Mutational analysis of an antibody Fv modelled against stage III sporulation protein D

The starting design is an antibody Fv placed against stage III sporulation protein D from the Terrabacteria group, with its heavy chain (HC) and light chain (LC) gathered around a largely helical stretch in the first half of the target. All structures and binding outcomes described here are computed predictions, and none comes from an assay.

Target sequence: MHEQIRRRCVRLGRLLIETNLTVRALANATGYSKSTVHKDLTERLPNVDPGLSEQVAKILAYHKSIRHLRGGEATRQKWKNETPKQQADA

Starting design: VH: QVQLVQSGAEVKKPGASVKVSCKASGYSSRFNLYNWMRQAPGQGLEWMGWINLSFENSKYADKFQGRVTFTLDTSISTAYMELSRLRSDDTAVYYCARLLNSPIEVLDYWGQGTLVTVSS VL: DVVMTQSPLSLPVTLGQPASISCRSSQSLLDDYGYNVLHWYLQKPGQSPQLLIYKASNRASGVPDRFSGSGSGTDFTLKISRVEAEDVGVYYCMQNLELPITFGQGTKLEIK

Modelled complex:
């Protein structure tokens, strides 16, 4: 794997962690195609930096897990906000 | 809080160039994607492009390609937009802004705008 | 390029009455993750634009709850339940699903 591609994978991964962006939004923000960003983060990054890859995977899984709840709503944020309060009351 | 402070108004003649600055303060994030927009008097907003610090690259809207250049001076947290070969229809308020955010929470910060007047 | 079309372009409203602004896109703004990548801005007289609603229906921090956004795909609506004097200005919808970022033409809200 070329050093340029390795560096790109790490930089994309770190930027995703910092911003919590989707693959599409990250592609728009960096000028790479969606397919390039997706491949870098899901196929290439595990071989370059396994630790960073694990963190990236959590963010991508998060976006998938709340997909059906979007549409201008914050149901996942609602669950997060209610869970600490319910624990405090218990 | 994040603040974007732009340089002052400018009056230019056709054929000249202008360089508008946008200084960021109060940033808690290393993500520096500066978008540039303009707004002609009495008209709507138009996206000119962005510059990305993290990848050291820029994207220009097609109509400005070849006339506009974005730069950054990271030592003073300042982005610049330079527009060359000015025409009277380049008279506008120019804005810098940060528009791309996470899918859950969108933070949007706009500079106060810089009026550039191009007249003979 | 994604064309954003607003209606009406001029919206005179009586104080305390509701207002509604429509925005239509030339293609769906729904991304692969179910986000509608459509945002609403208010530009008050003499000011820079400020974010009101992001991703179709989420109020930005500090935005009063009389503002609400709805819609999906290609048809979106911004509503103000009770217009106040401070709501005067030009409202823009904006998409950033695809580059170039594009804005609607603007809707000028005035108190009559």
């Amino acid at each position: 794997m070329h050093e340029q591609i390795r560096r790109r994978c790490v930089r994309l991964g770190r930027l995703l962690i910092e911003t919590n962006l989707t693959v599409r939004a990250l592609a728009n923000a960096t000028g790479y195609s969606k397919s390039t960003v997706h491949k870098d983060l899901t196929e290439r990054l595990p071989n370059v930096d396994p630790g960073l890859s694990e963190q990236v995977a959590k963010i991508l899984a998060y976006h998938k897990s709340i997909r059906h709840l979007r549409g201008g709503e914050a149901t996942r944020q609602k669950w997060k906000n209610e869970t600490p309060k319910q624990q405090a009351d218990a | 809080q994040v603040q974007l402070v732009q340089s002052g108004a400018e009056v230019k003649k056709p054929g000249a160039s202008v360089k508008v600055s946008c200084k960021a303060s109060g940033y808690s994030s290393r993500f520096n994607l500066y978008n540039w927009m303009r707004q002609a008097p009495g008209q709507g907003l138009e996206w000119m492009g962005w510059i990305n610090l993290s990848f050291e690259n820029s994207k220009y809207a097609d109509k400005f390609q070849g006339r506009v250049t974005f730069t950054l001076d990271t030592s003073i947290s300042t982005a610049y937009m330079e527009l060359s070969r000015l025409r009277s229809d380049d008279t506008a308020v120019y804005y810098c802004a940060r528009l791309l955010n996470s899918p859950i929470e969108v933070l949007d910060y706009w500079g106060q705008g810089t009026l550039v007047t191009v007249s003979s | 390029d994604v064309v954003m079309t607003q209606s009406p372009l001029s919206l005179p409203v009586t104080l305390g009455q509701p207002a509604s602004i429509s925005c239509r896109s030339s293609q769906s703004l729904l991304d692969d993750y179910g986000y509608n990548v459509l945002h609403w801005y208010l530009q008050k007289p003499g000011q820079s634009p400020q974010l009101l609603i992001y991703k179709a229906s989420n109020r930005a921090s500090g935005v009063p709850d009389r503002f609400s956004g709805s819609g999906s795909g290609t048809d979106f609506t911004l509503k103000i339940s009770r217009v106040e004097a401070e709501d005067v200005g030009v409202y823009y919808c904006m998409q950033n699903l695809e580059l170039p970022i594009t804005f609607g033409q603007g809707t000028k809200l005035e108190i009559k």

Residues are numbered sequentially along each chain, not by an antibody scheme. Binder residues carry the prefix HC or LC, and unprefixed residues belong to the target.

In CDR-H1, HC R30 lies against E18, HC F31 against L15, T19 and A29, and HC L33 against A29. In CDR-H2, HC F55 occupies a patch formed by R11, L12, L15, T30 and Y32, while HC W50, HC N52 and HC N57 hydrogen-bond to the backbone of N28, A29 and T30, respectively. CDR-H3 meets N20 through HC P103. CDR-L1 engages T22, H63 and the basic residues R24, K34, R67 and R70, and CDR-L3 rests on R24 and N28. Each round mutates the best design so far, called the current lead.

1. HC L33M replaces the CDR-H1 leucine that rests on A29. In comparison to the starting design, the binder carrying this mutation shows a large loss of predicted affinity. No reliable bound arrangement emerges, so methionine's contacts are unknown. Branched leucine may fit against the small alanine in a way that a longer, more flexible chain cannot. Leucine is retained.

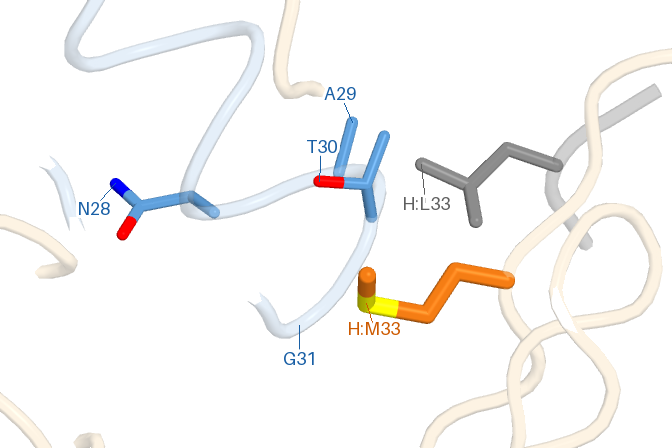
HC L33M beside target residues N28, A29, T30 and G31, with the old side chain in gray, the new one in orange and the target's residues in blue. Only one of the repeated predictions is pictured each time, with dashes for its possible hydrogen bonds; some don't hold up in repeat predictions, and the text doesn't count them.

2. HC I104R changes a CDR-H3 isoleucine that has no persistent contact with the target. When it is modelled, the complex is stabilized, and the variant becomes the current lead. The binder shifts on the target, yet arginine finds no lasting partner either, and LC K55 moves near the like-charged R24. These contacts do not explain the gain.

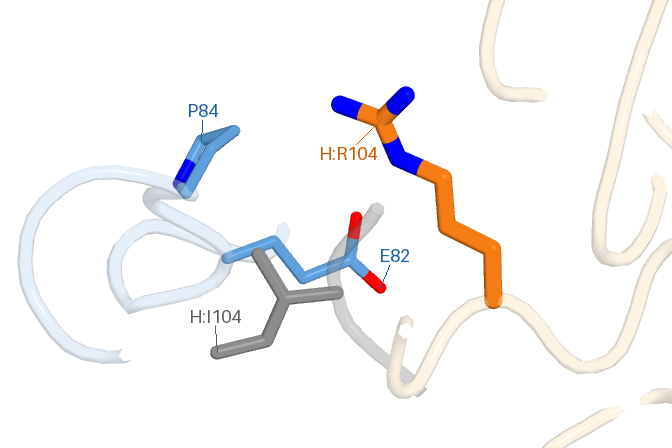
HC I104R with target residues E82 and P84, the old binder superimposed on the new pose.

3. LC V37T puts a hydroxyl in place of a methyl on a CDR-L1 valine that only grazes R24. When it is introduced into the current lead, predicted binding is greatly weakened, and the mutation is dropped. The binder can no longer be placed with confidence. Because the two side chains are nearly the same shape, polarity is the likely cause, perhaps at a site that supports the loop.

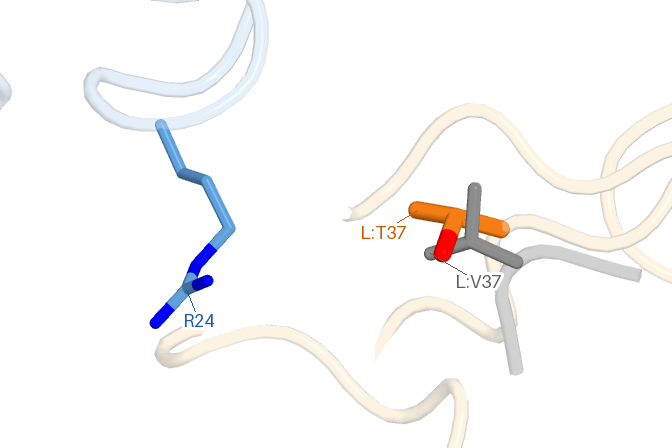
LC V37T beside target residue R24.

4. This round combines HC S54Q + HC F55M + HC L100R + HC P103S. Beforehand, HC S54 makes a backbone hydrogen bond to R11, HC F55 covers the patch around L12 and L15, HC L100 has no stable partner, and HC P103 lies against N20. Compared with the current lead, the variant shows a gain in predicted affinity, and all four mutations are carried forward. Glutamine now leans on L15, methionine covers the same patch as phenylalanine, arginine remains unengaged, and serine brushes T19. HC E56 gains a salt bridge with R11, HC S102 meets T19, and LC K55 is no longer close to R24. Better packing and charge pairing may both contribute, but this round cannot apportion the credit.

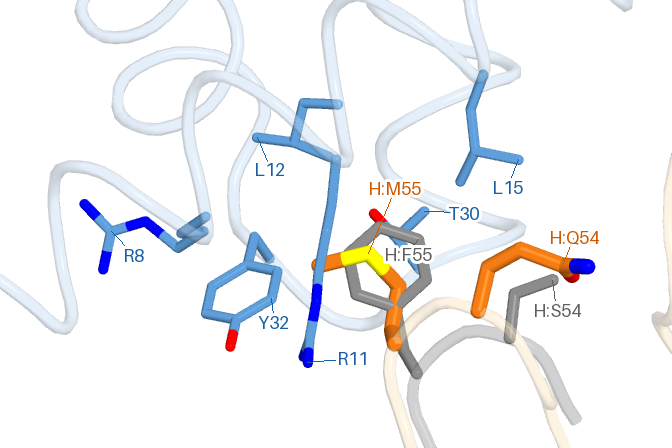
HC S54Q + HC F55M among target residues R8, R11, L12, L15, T30 and Y32.

5. LC Y33D replaces a CDR-L1 tyrosine that lies against T22 and H63 and makes a backbone hydrogen bond to R70. The modelled complex is destabilized, so tyrosine stays. Aspartate keeps only the T22 contact, and LC Y35 moves from packing against R70 to I66. Although the surroundings are basic, a short acid probably cannot make up for the ring's reach and surface.

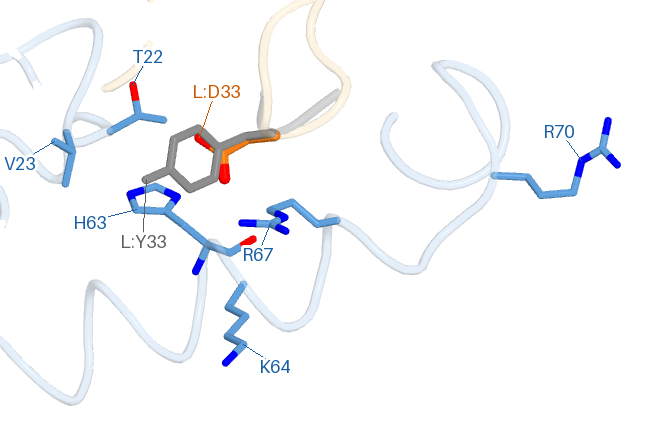
LC Y33D with target residues T22, H63, R67 and R70 among those drawn.

6. HC N52Q lengthens the CDR-H2 asparagine that hydrogen-bonds to the backbone of A29. With this mutation in the current lead, predicted binding is weakened, and it is not kept. Glutamine loses the bond and only skims L15, A29 and T30. HC S102 leaves T19, and new contacts with A90 and the E18 backbone do not compensate. The extra methylene probably carries the amide past its partner.

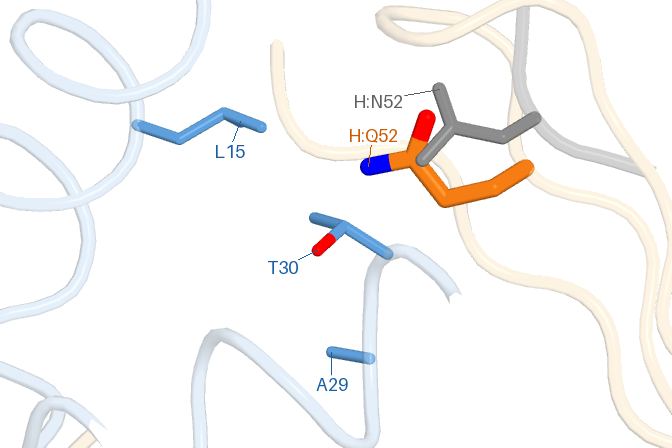
HC N52Q beside target residues L15, A29 and T30.

7. HC V106A trims a CDR-H3 valine that makes no sustained target contact. Relative to the current lead, the variant shows essentially no change in predicted affinity, and the lead stands. Alanine is equally unengaged, while HC R30 gains a salt bridge with E18 and HC S102 loses T19. The valine's extra bulk appears to matter little.

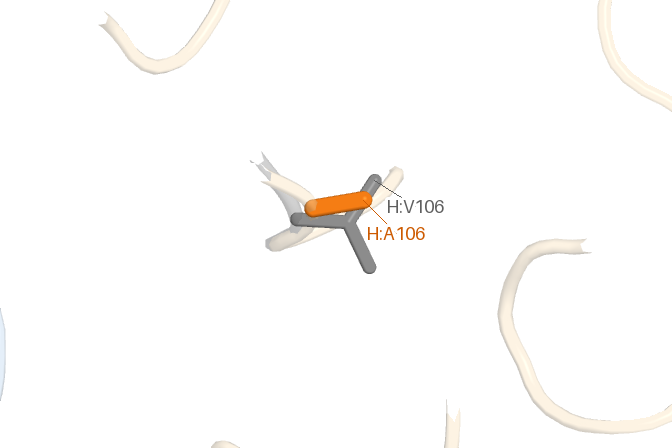
HC V106A, with no target residue near enough to be drawn.

8. HC R104G removes the CDR-H3 arginine side chain, which still has no consistent partner on the target. When this is modelled, the complex is strongly destabilized, and arginine is kept. The binder shifts and glycine lightly touches L21. HC Q54 gains a backbone hydrogen bond to R11, but LC D32 loses its own to R67, and HC S102 leaves T19. Together with round 2, this suggests that the position influences loop shape and docking angle, with glycine perhaps allowing too much freedom.

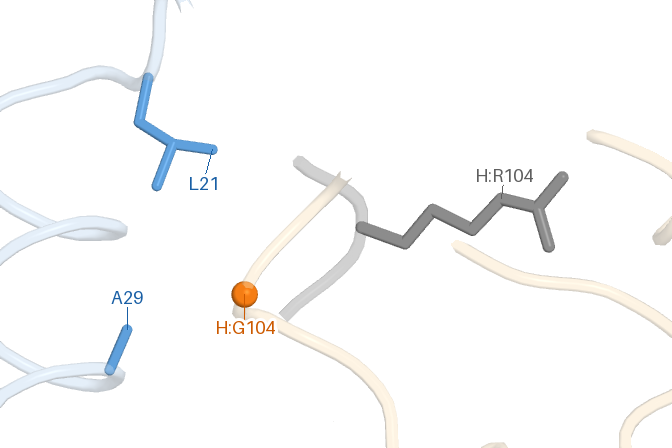
HC R104G with target residues L21 and A29, the old binder superimposed on the new pose.

9. LC G34D adds an acid at a CDR-L1 glycine in marginal contact with R70. When it is introduced, predicted binding is left essentially unchanged, and the mutation is not adopted. Aspartate only brushes R67 and R70, forming no salt bridge, and added contacts elsewhere with E18, K64 and I66 bring no net benefit. Mere proximity to opposite charge seems insufficient.

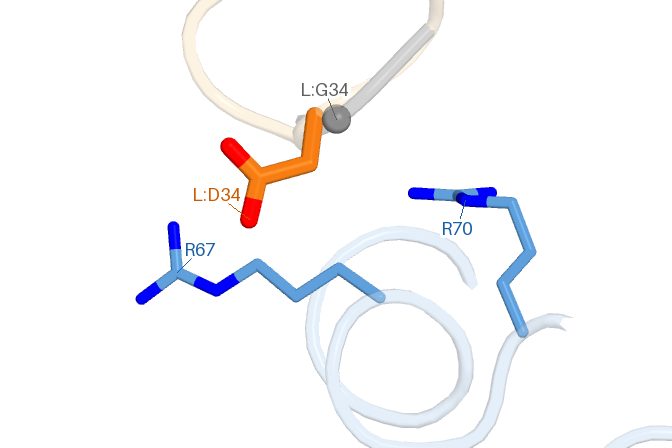
LC G34D beside target residues R67 and R70.

10. LC D32T replaces the CDR-L1 aspartate that forms a salt bridge with K34 and a backbone hydrogen bond to R67. In comparison to the current lead, the variant shows a large loss of predicted affinity and is discarded. It yields no dependable pose. Losing the charge beside a basic surface may be responsible, as may the strain of a beta-branched residue in this loop.

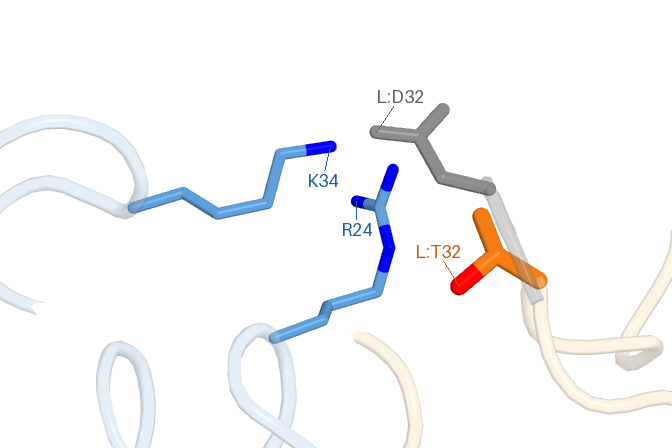
LC D32T beside target residues R24 and K34.

11. HC L99P changes a leucine near the start of CDR-H3 that has no lasting contact with the target. When it is modelled, the complex is strongly stabilized, and this variant becomes the current lead. Proline itself stays unengaged, but nearby HC N101 now lies against E18 and hydrogen-bonds to it. Packing of HC S102 with T19 and of LC Y35 with R70 is lost. Proline restricts the backbone, so it plausibly holds the loop in a shape suited to the target.

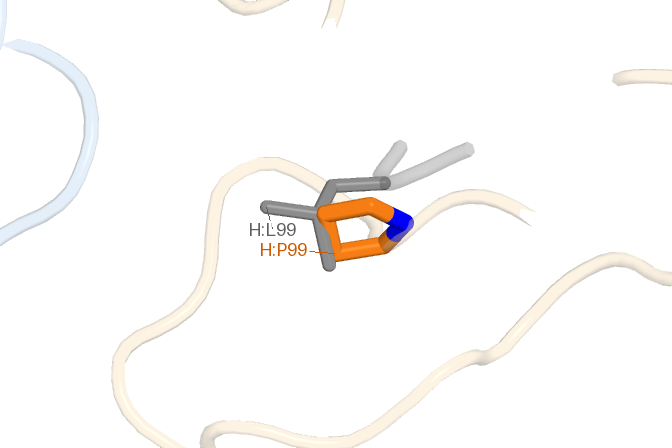
HC L99P, with no target residue within drawing range.

12. This round combines LC D31Y + LC Y33R + LC L97Y + LC E98Y. In the lead, LC D31 forms a salt bridge with R24 and LC Y33 rests on T22 and H63. In CDR-L3, LC L97 contacts R24 and bonds through its backbone to N28, which LC E98 grazes. With the set introduced, predicted binding is weakened, and none of it is kept. LC Y31 lies against T22 and R24 without the salt bridge, LC R33 turns to H68, and both CDR-L3 tyrosines preserve the earlier contacts. Backbone hydrogen bonds to T19 and R67 also disappear. The CDR-L1 mutations are the likelier cause, though neither is isolated.

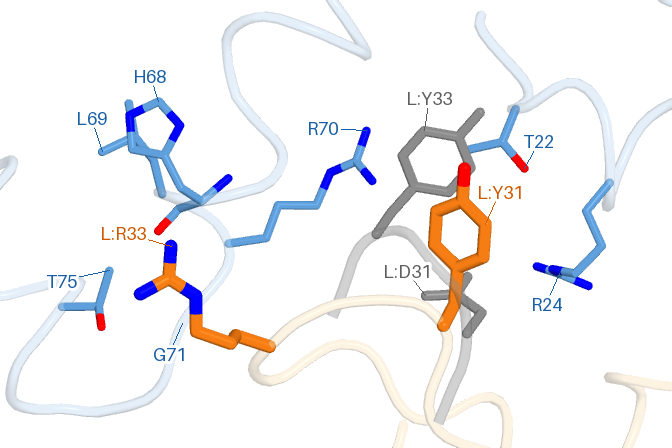
LC D31Y + LC Y33R with target residues including T22, R24, H68 and R70, the old binder superimposed on the new pose.

13. LC Y35I replaces another CDR-L1 tyrosine that lies against T22. Against the current lead, the variant shows a loss of predicted affinity and is set aside. Isoleucine contacts R70 instead, and LC N96 gains a backbone hydrogen bond to N28. The longer, flat ring probably serves better because it reaches T22.

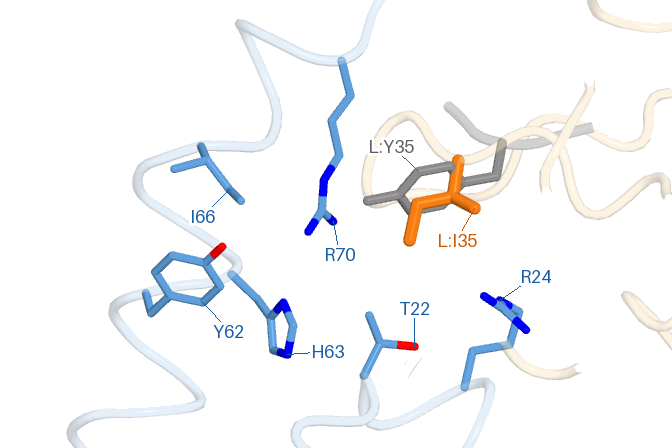
LC Y35I among target residues T22, R24, Y62, H63, I66 and R70.

14. This round combines HC Y27F + HC E56D + HC N57Y + HC S102Y. In the lead, HC Y27 touches A90, HC E56 pairs with R11, HC N57 hydrogen-bonds to the T30 backbone, and HC S102 skims T19, L21 and D89. The modelled complex is strongly destabilized, and the set is rejected. With no trustworthy pose, the cause remains open: a shortened acid, a lost amide and crowding by the new rings are all candidates.

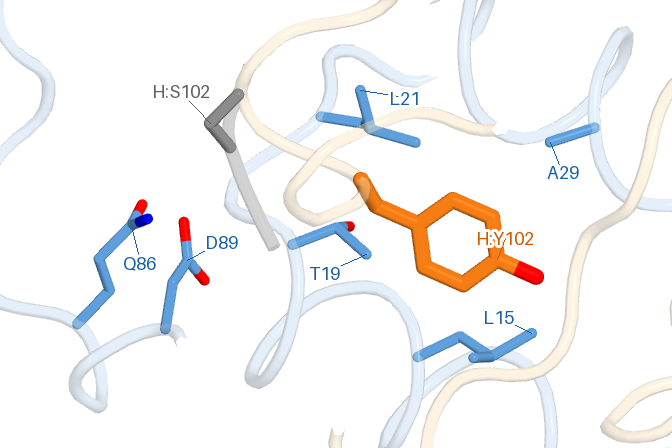
HC S102Y with target residues including T19, L21 and D89, the variant superimposed on the earlier design's pose.

15. The mutations are HC R100N + LC D31Y + LC Y33H + LC Y54I. In the current lead, HC R100 forms a salt bridge with D89 and LC D31 with R24, LC Y33 covers T22 and H63, and the framework residue LC Y54 is unengaged. When they are introduced, predicted binding is weakened, and the lead is unchanged. Both salt bridges vanish, and HC N101 lets go of E18. LC Y31 lies against T22 and R24, LC H33 makes a backbone hydrogen bond to R70, and LC I54 finds no partner. New bonds to R24 and R67 apparently do not repay these losses, although no single mutation can be blamed.

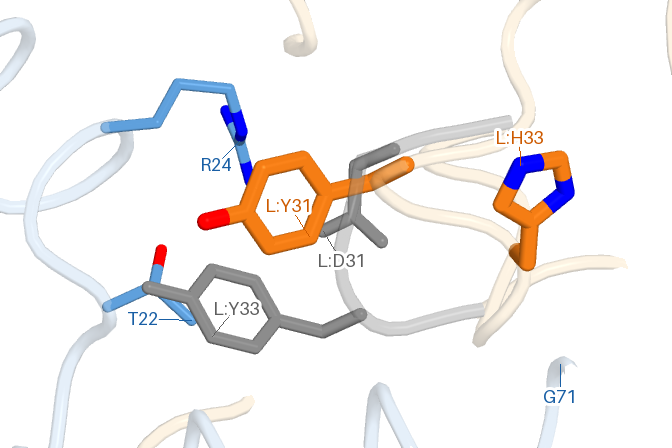
LC D31Y + LC Y33H with target residues T22, R24 and G71, the old binder superimposed on the new pose.

16. LC V37D places an acid at the CDR-L1 valine that lightly contacts R24. Compared with the current lead, the variant shows a large loss of predicted affinity, and valine stays. Aspartate does form a salt bridge with R24, and LC Y35 engages R70, but HC N101 loses E18 and HC R100 no longer lies against D89. As in round 3, the site seems to need a nonpolar side chain, possibly to support the neighbouring loops.

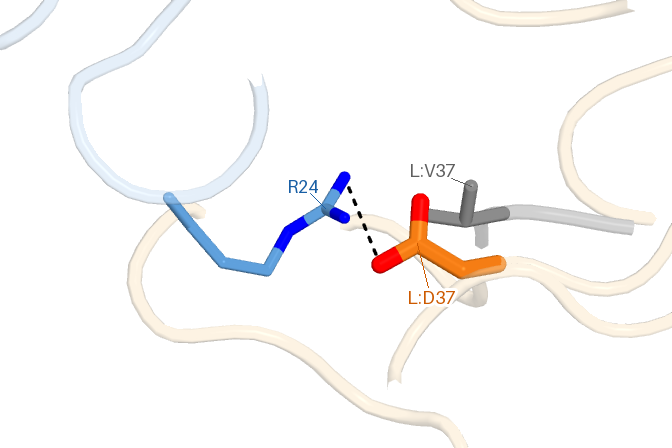
LC V37D beside target residue R24.

17. HC M55F restores the original phenylalanine where methionine covers R11, L12, L15, T30 and Y32. When the reversion is modelled, the complex is strongly destabilized, so methionine remains. The ring touches the same residues, but HC R30 loses its packing with E18, HC F31 with T19 and HC Q54 with L15, while LC N96 gains a backbone hydrogen bond to N28. This isolates one mutation from round 4, at least in the present background. Flexible methionine probably lets its neighbours settle against the helix more closely than the rigid ring does.

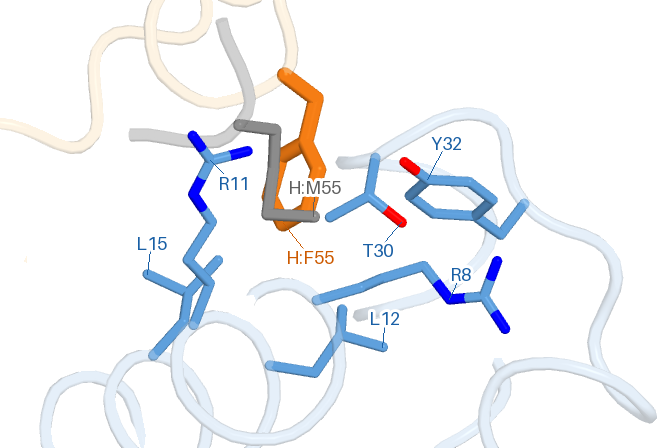
HC M55F among target residues R8, R11, L12, L15, T30 and Y32.

The best design overall is the lead from round 11, which carries HC S54Q + HC F55M + HC L99P + HC L100R + HC P103S + HC I104R and an unchanged LC. It is predicted to bind far better than the starting design, and its interface is modelled with confidence.

Final design: VH: QVQLVQSGAEVKKPGASVKVSCKASGYSSRFNLYNWMRQAPGQGLEWMGWINLQMENSKYADKFQGRVTFTLDTSISTAYMELSRLRSDDTAVYYCARPRNSSREVLDYWGQGTLVTVSS VL: DVVMTQSPLSLPVTLGQPASISCRSSQSLLDDYGYNVLHWYLQKPGQSPQLLIYKASNRASGVPDRFSGSGSGTDFTLKISRVEAEDVGVYYCMQNLELPITFGQGTKLEIK

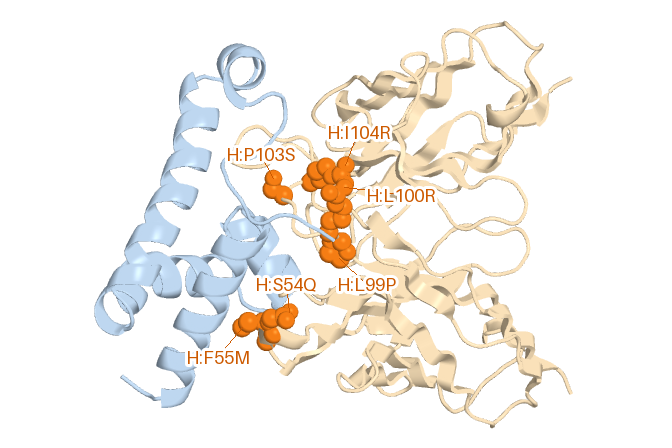
The whole final complex, with the target in pale blue, the binder in pale orange and the side chains that differ from the start as orange spheres.

The predictions favor a binder that fits closely along the target from R11 to Y32. On the HC side, this means flexible, nonpolar HC M55 on the patch around L12 and L15, flanked by HC Q54 on L15 and acidic HC E56 opposite R11. Hydrophobic HC F31 and HC L33 cover A29, while HC W50 and the short amides of HC N52 and HC N57 bond to the backbone from N28 to T30. In CDR-H3, HC R100 and HC N101 hold D89, HC N101 also binds E18, HC S103 pairs backbone to backbone with T19, and HC E105 bridges to R24. HC P99 and HC R104 are favored without steady contacts of their own, probably through loop shape. On the LC side, the models prefer acids at LC D31 and LC D32 facing the basic surface, tyrosines at LC Y33 and LC Y35 over T22, and nonpolar LC V37, with LC L97 and LC L99 against R24 and N28.

The predictions disfavor phenylalanine at HC position 55, longer replacements for HC L33 or HC N52, glycine at HC position 104, and removal of the CDR-L1 acids or tyrosines. They also disfavor a polar residue at LC position 37, even one that gains a salt bridge.